# A nanobody against a COQ10 START domain protein

A tryptophan, set between a glutamate and a threonine on a β-strand, is the landmark of this site on a coenzyme Q-binding COQ10 START domain-containing protein from Micromonosporaceae. A second strand, loops and a helix surround it. All structures and binding effects described here are inferred by computation, and none has been measured.

Target sequence: MRTIQVAARTTLSADAAFDRIKRLEDEWTLPFRGGSIHWRQRSEQAPTERRVSFTQTTGDFRSLSGAWRAMPTSEGCEVLVDLTYDVGVPIYDRILDPLIERVLARAVRTTVAGF

Starting nanobody: QVQLVESGGGLVQAGDSLRLSCAASGRISDDFVLGWFRQAPGKERERVASIHWGSGSTDYADSVKGRFTISRDNAKRTLYLQMNTLKPEDTAVYYCAAAHFGPFKYWGQGTQVTVSS

Computed backbone of the complex, before any changes:
Amino acid sequence: MRTIQVAARTTLSADAAFDRIKRLEDEWTLPFRGGSIHWRQRSEQAPTERRVSFTQTTGDFRSLSGAWRAMPTSEGCEVLVDLTYDVGVPIYDRILDPLIERVLARAVRTTVAGF
Amino acid sequence: QVQLVESGGGLVQAGDSLRLSCAASGRISDDFVLGWFRQAPGKERERVASIHWGSGSTDYADSVKGRFTISRDNAKRTLYLQMNTLKPEDTAVYYCAAAHFGPFKYWGQGTQVTVSS
């Protein structure tokens, strides 16, 4: 089981960033060379915290959960995502964990850049 | 950025075959995953098949394995779904979708496939 945090900045206000986060699609993929990881997730909103938590309902991880948060800054907003995941294949965990961490972080940053 | 247009849907009888096409325009790099999703009335949308644009690696839902084949033509920027041995439970609106590291952000408008018994 691994936990990572990814932060990305945007010029959107925290309210506008939260609107984008709560509208994110439920179907996700992490493309690899030669393959991909897919999942579907369910989300729950906590609007007063500008927070959206999510959990994998179907997919390639043994487990995946996390939360998005939008926090105001003087220049817009910082989006923080924490993720906790388990690949579920112990031999491959040692080899794949650094790669999966990088692709998850890229997916978060790419998503925020597209707001 | 990326535009997707489906075609090839229609009304067919159980046991028939049908081929769906999805014309893609805009920037699609080797890192993209394209796929077909479907949604029947009163049901949640489900992934049918996906393909890694660069490598051609495919993945299928269990319900369509052996009957459906996803493919792509990089030169024509077109995604295909060959649907064989169609069943009434395959009746749905079929969507072409694309993702680049994360959510499937790009979706077509859908094409109706109706399979009568």
């Amino acid at each position: 089981m691994r936990t990572i945090q990814v932060a990305a900045r945007t010029t959107l206000s925290a309210d506008a960033a939260f609107d984008r986060i709560k509208r994110l699609e439920d179907e996700w993929t992490l493309p690899f060379r030669g393959g991909s990881i897919h999942w579907r997730q369910r989300s729950e909103q906590a609007p007063t915290e500008r927070r959206v938590s999510f959990t994998q309902t179907t997919g390639d991880f043994r487990s995946l959960s996390g939360a998005w948060r939008a926090m105001p800054t003087s220049e817009g907003c910082e989006v923080l995502v924490d993720l906790t995941y388990d690949v579920g294949v112990p031999i491959y965990d040692r080899i794949l964990d650094p790669l999966i961490e990088r692709v998850l972080a890229r997916a978060v940053r790419t998503t925020v850049a597209g707001f | 950025q990326v535009q997707l247009v489906e075609s090839g849907g229609g009304l067919v009888q159980a046991g028939d075959s049908l081929r769906l096409s999805c014309a893609a325009s805009g920037r699609i790099s080797d890192d993209f995953v394209l796929g077909w999703f479907r949604q029947a009335p009163g049901k949640e949308r489900e992934r049918v098949a996906s393909i890694h644009w660069g490598s051609g690696s495919t993945d299928y839902a269990d319900s369509v394995k052996g009957r459906f084949t996803i493919s792509r033509d990089n030169a024509k920027r077109t995604l295909y779904l060959q649907m064989n041995t169609l069943k009434p439970e395959d009746t749905a609106v079929y969507y072409c979708a694309a993702a680049h590291f994360g959510p499937f952000k790009y979706w077509g408008q859908g094409t109706q496939v109706t399979v009568s018994s």

Numbering is sequential along each chain. Initially, the nanobody's CDR3 lies along target E27, W28 and T29, its CDR1 and CDR2 reach target P31, and its framework forms salt bridges with target E25 and R40. Each candidate mutates the working design, the best nanobody so far, and is compared with it.

## CDR2 and the face around target P31

Where D59->K is made in CDR2, the nanobody's predicted affinity climbs. The aspartate only grazes target H38. The longer lysine rests against H38, hydrogen-bonds to the backbone of target S36 and forms a salt bridge with target D60. A positive charge probably suits this acidic neighbor better, and K59 enters the working design.

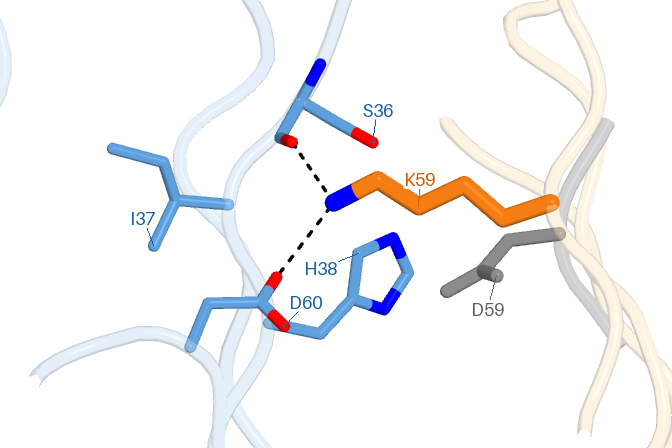
D59->K near target S36, H38 and D60, with the old side chain gray, the new one orange and target residues blue. Each close-up shows one of several predicted models, with close polar atoms joined by dashes; the text counts only contacts that most of the models share.

In the model, F101->R in CDR3 appears to compromise binding. The phenylalanine lies against target P31, V103, R106 and A107. Arginine keeps only P31 and R106, and brings its positive charge close to that of R106. The salt bridge from binder D31 to R106 also disappears. Repulsion and lost packing may both contribute in this setting, and F101 stays.

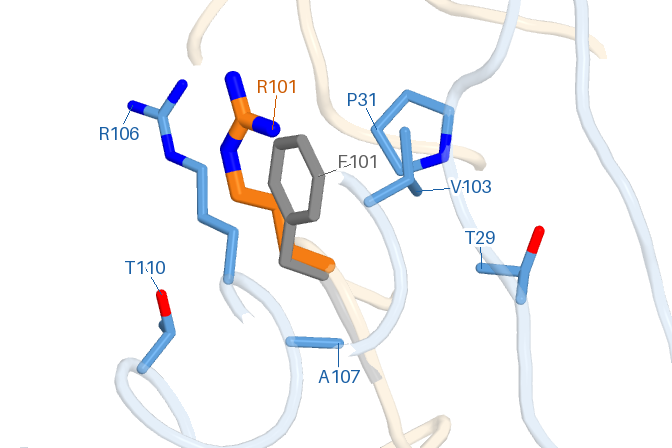
F101->R beside target P31, V103, R106 and A107.

Engineered into CDR2, S57->D roughly preserves predicted binding. Serine and aspartate both merely brush target G34 and G35, so the new charge seems to find no partner. The working design keeps serine.

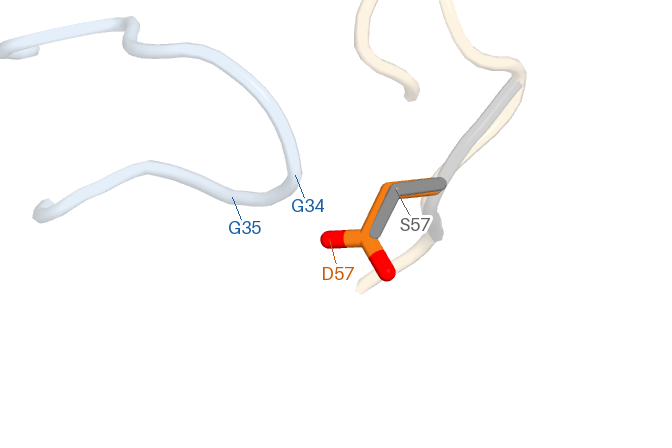
S57->D next to target G34 and G35.

The short version for D31->F in CDR1 with K59->Y: likely worse binding. F31 gains contact with target P31 and F32 but gives up the salt bridge to target R106. Y59 holds none of the lysine's partners. Two ion pairs vanish together, so the cost cannot be assigned to either mutation, and neither is kept.

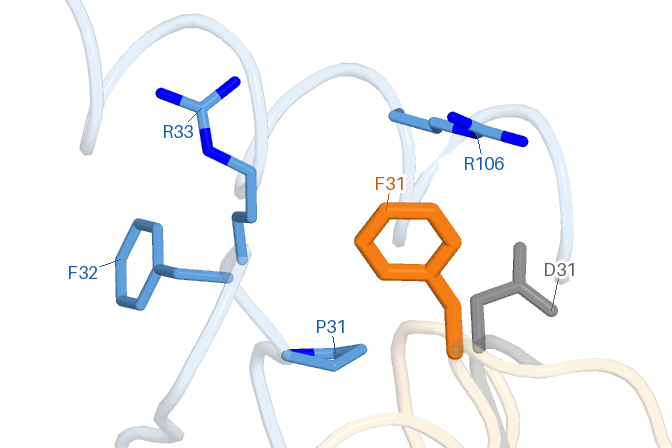
D31->F among target P31, F32, R33 and R106.

With S50->L and H52->N made together in CDR2, computed affinity rises. Leucine replaces a hydrogen bond to target H38 with nonpolar contact against it. Asparagine gives up the histidine's contact with target P31 and hydrogen-bonds to the backbone of target G35, a natural partner for a small amide. Both mutations are carried forward, with their separate contributions unknown.

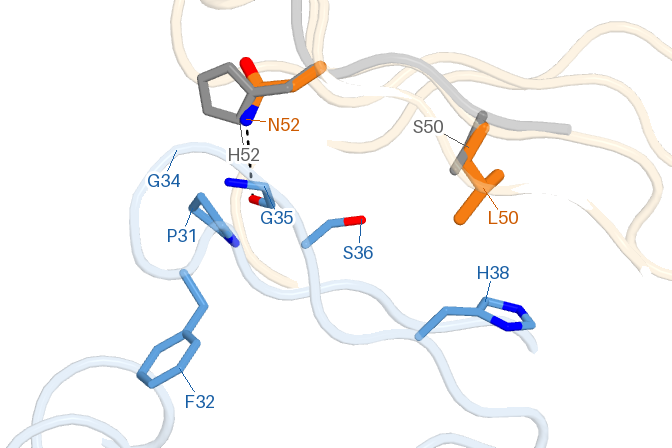
S50->L and H52->N near target P31, G35 and H38.

## The target's E27–T29 strand and its neighbors

Pairing N52->H with F104->Y in CDR3 appears to weaken modelled binding. H52 returns to target P31 and loses the bond to G35. Y104 keeps the phenylalanine's hold on target E27, W28 and T29 and adds H38, while binder R45 and W107 shift from target E27 to E25. Either mutation could be responsible, and both are dropped.

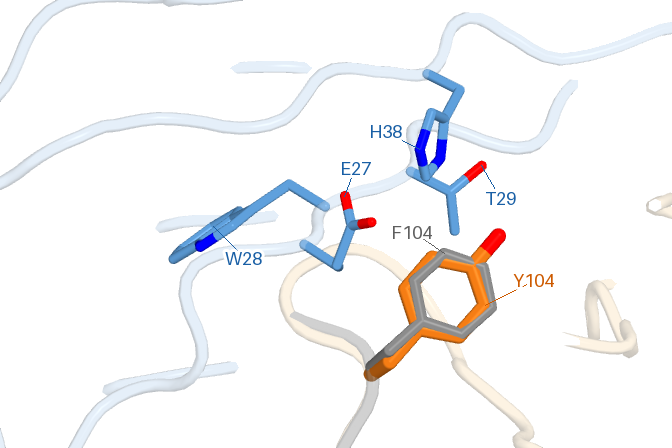
F104->Y beside target E27, W28, T29 and H38.

Introduced together, D31->N and the CDR3 mutation A99->P are predicted to loosen binding. Neutral N31 loses the salt bridge to target R106 and scarcely reaches target P31. Proline sits more closely on target T29 than alanine does, but binder F101 loses P31. The missing charge or a stiffer loop could explain the result. The working design is unchanged.

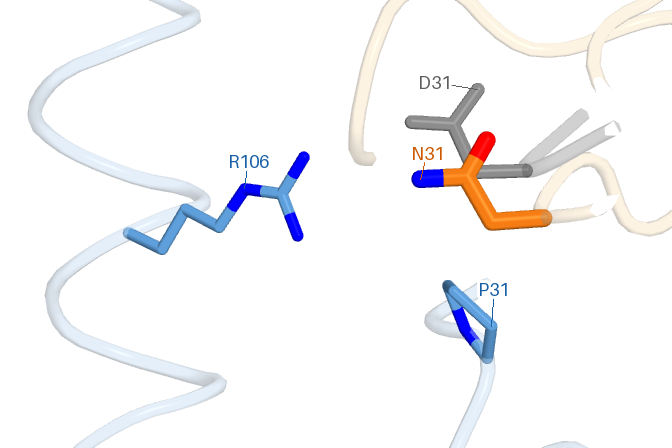
D31->N near target P31 and R106.

For K59->D with F104->Y, the expectation is worse binding. D59 contacts and hydrogen-bonds to target H38 but surrenders the lysine's links to target S36 and D60. Y104 has the same partners as phenylalanine. The decline fits the earlier preference for lysine, although tyrosine may share the blame, and neither is adopted.

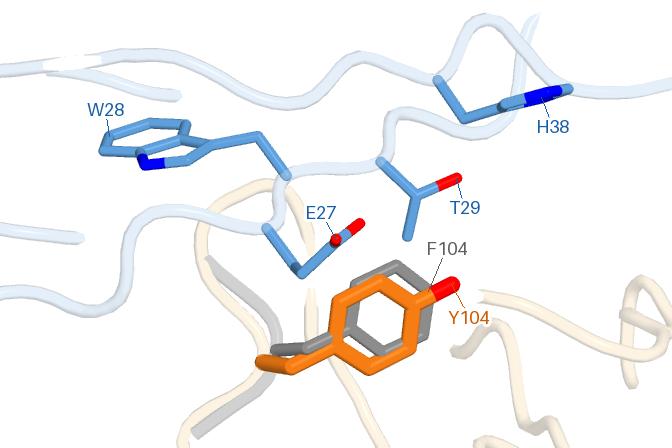
F104->Y with target E27, W28, T29 and H38.

Where F104->N is made, predicted affinity holds about level. The backbone hydrogen bond to target E27 survives. Asparagine loses the ring's packing on target W28 and T29 but hydrogen-bonds to T29, including its backbone. Polar contacts apparently compensate for nonpolar ones, and F104 stays.

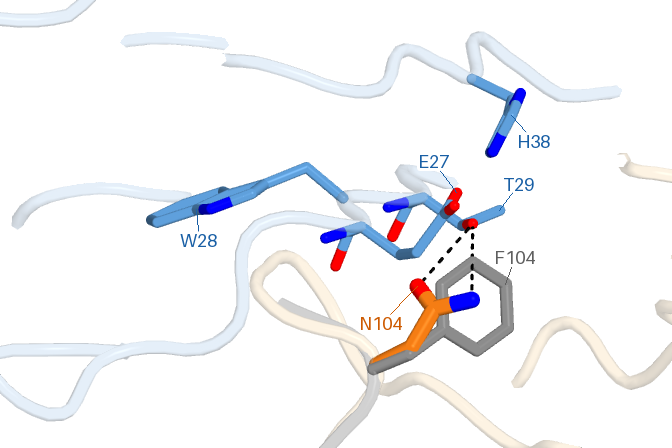
F104->N against target E27, W28, T29 and H38.

By computation, N52->H with P103->R in CDR3 severely compromises binding. In the working design, N52 bonds to target G35 and P103 rests on target W28. The candidate cannot be placed reliably on the target, so its contacts are unknown. Losing proline's rigidity is one possible cause, but the pair is tested, and discarded, as a whole.

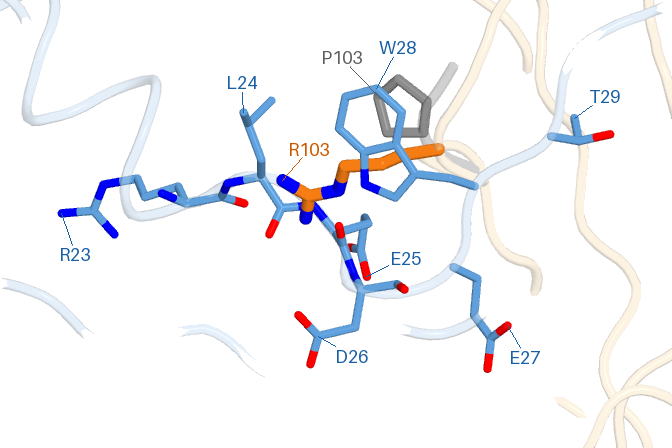
P103->R, laid onto the earlier design's pose, near target E25, E27, W28 and T29.

Built into CDR3, G102->V greatly loosens predicted binding. Glycine makes a backbone-to-backbone hydrogen bond with target T29, whereas the valine candidate yields no trustworthy binding geometry. Such a close approach may leave no room for a side chain, and glycine is retained.

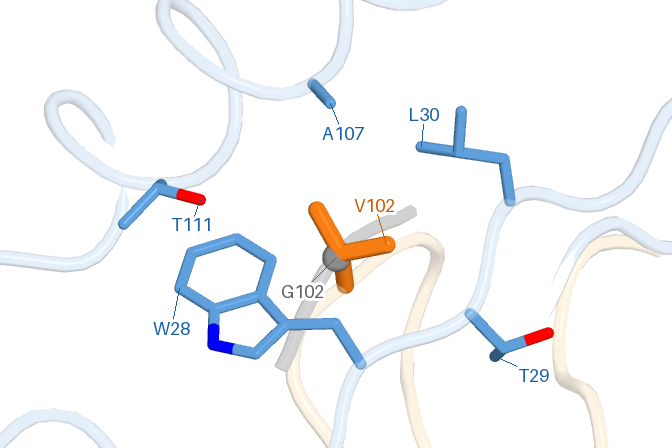
G102->V near target W28, T29, L30, A107 and T111.

## The target's P31–R33 segment and the helix

In brief, S55->W in CDR2 with F101->R means likely better binding. Serine's hydrogen bond to the backbone of target G34 gives way to a broad indole lying across target P31, F32 and R33. Binder N52 adds a bond to the F32 backbone. R101 leaves P31, keeps the phenylalanine's contacts with target R106 and T110, and hydrogen-bonds to T110.

The like charges remain close, and binder D31 again loses its salt bridge. Since F101->R alone fares worse in an earlier design, W55 may supply the gain, but it is never tested alone and the background has changed. Both mutations join the working design.

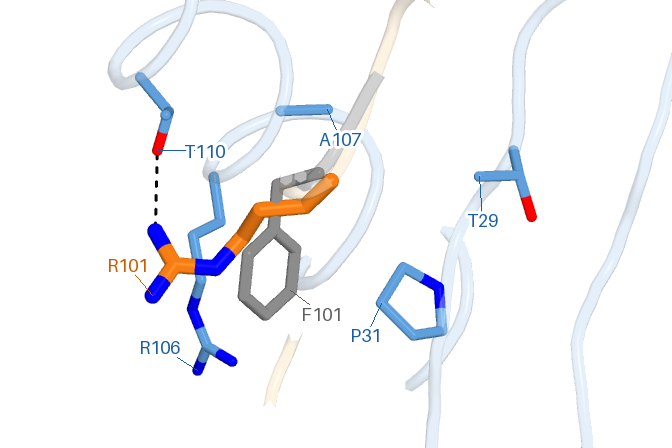
F101->R beside target P31, R106 and T110.

## CDR3 around target W28

With G102->L, predicted affinity plunges. Glycine's backbone bond to target T29 can no longer be traced, because no dependable complex emerges. Leucine and valine branch differently yet fare alike, suggesting that this position needs glycine's small size or backbone freedom. G102 stays.

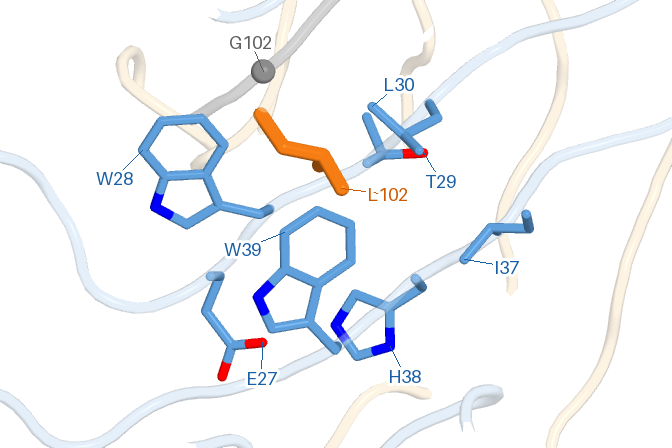
G102->L, laid onto the earlier design's pose, near target W28, T29, L30 and H38.

In the calculations, V33->A in CDR1 with F104->Y appears to damage binding greatly. Valine spans target T29 and P31, while the shorter alanine reaches only T29. Y104 adds a hydrogen bond to target H38, but binder F37 loses H38 and binder R45 trades target E27 for E25. Thinner packing may contribute, and neither mutation is kept.

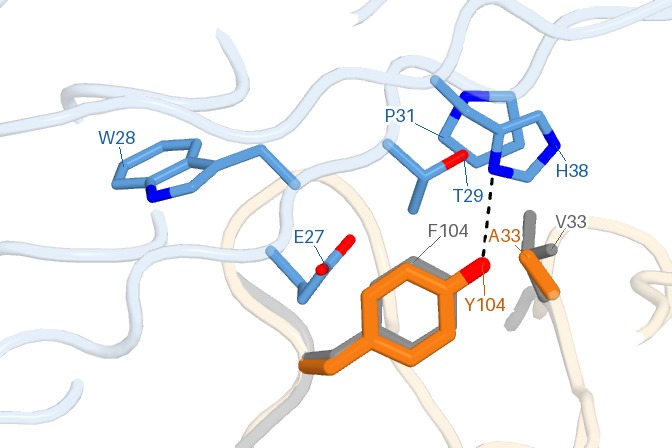
V33->A and F104->Y with target E27, W28, T29, P31 and H38.

Placed alone in the working design, F104->Y loosens predicted binding. Tyrosine keeps all the phenylalanine's contacts and also touches and hydrogen-bonds to target H38, while binder R45 loses its packing on target E27. These contacts do not readily explain the decline, though the extra hydroxyl may be awkward to accommodate. The larger drop in the preceding pair suggests that V33->A carries its own cost. F104 remains.

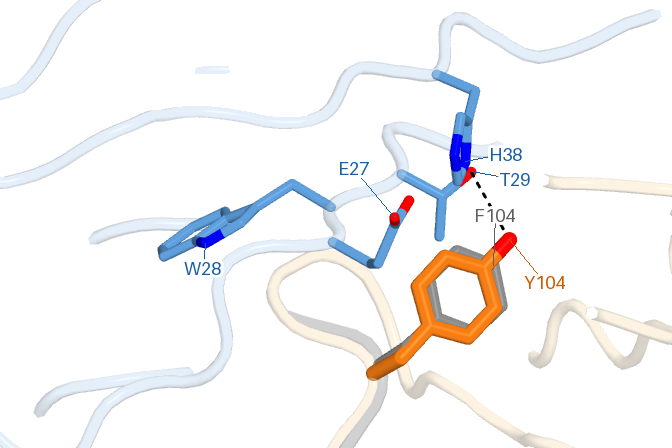
F104->Y alongside target E27, W28, T29 and H38.

The forecast for P103->I: likely much worse binding. Isoleucine touches target W28 just as proline does, but binder R45 loses its packing on target E27, W55 loses target F32, and R101 loses its hydrogen bond to target T110. These scattered losses suggest that proline sets the loop's shape, which would also fit the arginine candidate. Proline is kept.

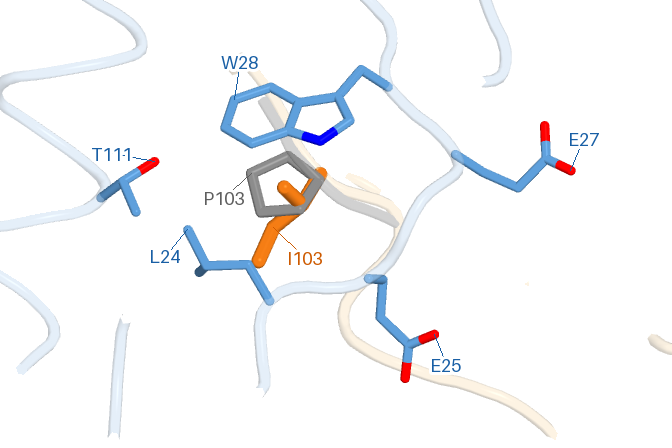
P103->I near target L24, E27, W28 and T111.

## The assembled interface

The best design carries S50->L, H52->N, S55->W, D59->K and F101->R. It is predicted to bind far better than the starting nanobody, and its interface is modelled with confidence.

Final nanobody: QVQLVESGGGLVQAGDSLRLSCAASGRISDDFVLGWFRQAPGKERERVALINWGWGSTKYADSVKGRFTISRDNAKRTLYLQMNTLKPEDTAVYYCAAAHRGPFKYWGQGTQVTVSS

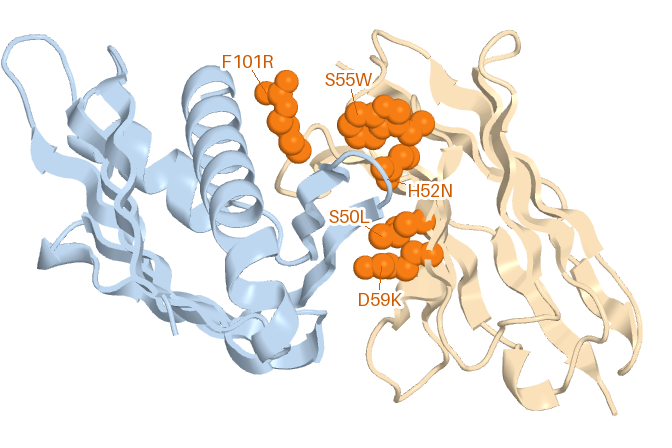
The final complex, with the target pale blue, the nanobody pale orange and side chains that differ from the start as orange spheres.

The predictions favor a binder that hugs the target's E27–T29 strand through backbone hydrogen bonds, with glycine at binder position 102 and proline at 103 against target W28. Position 104 accepts phenylalanine or asparagine. Valine at 33 covers target T29 and P31, while framework E44 and R45 pair with target R40 and E27.

In CDR2, they favor lysine at 59 facing target D60, and leucine at 50 on target H38 together with asparagine at 52 bonding to the target's loop backbone. Tryptophan at 55 across target P31–R33 is favored jointly with arginine at 101, whose own value is uncertain.

They argue against bulk at 102, replacing proline at 103, tyrosine at 104 and probably a smaller residue at 33. Both candidates that replace aspartate at 31 also fare worse, though each carries a second mutation.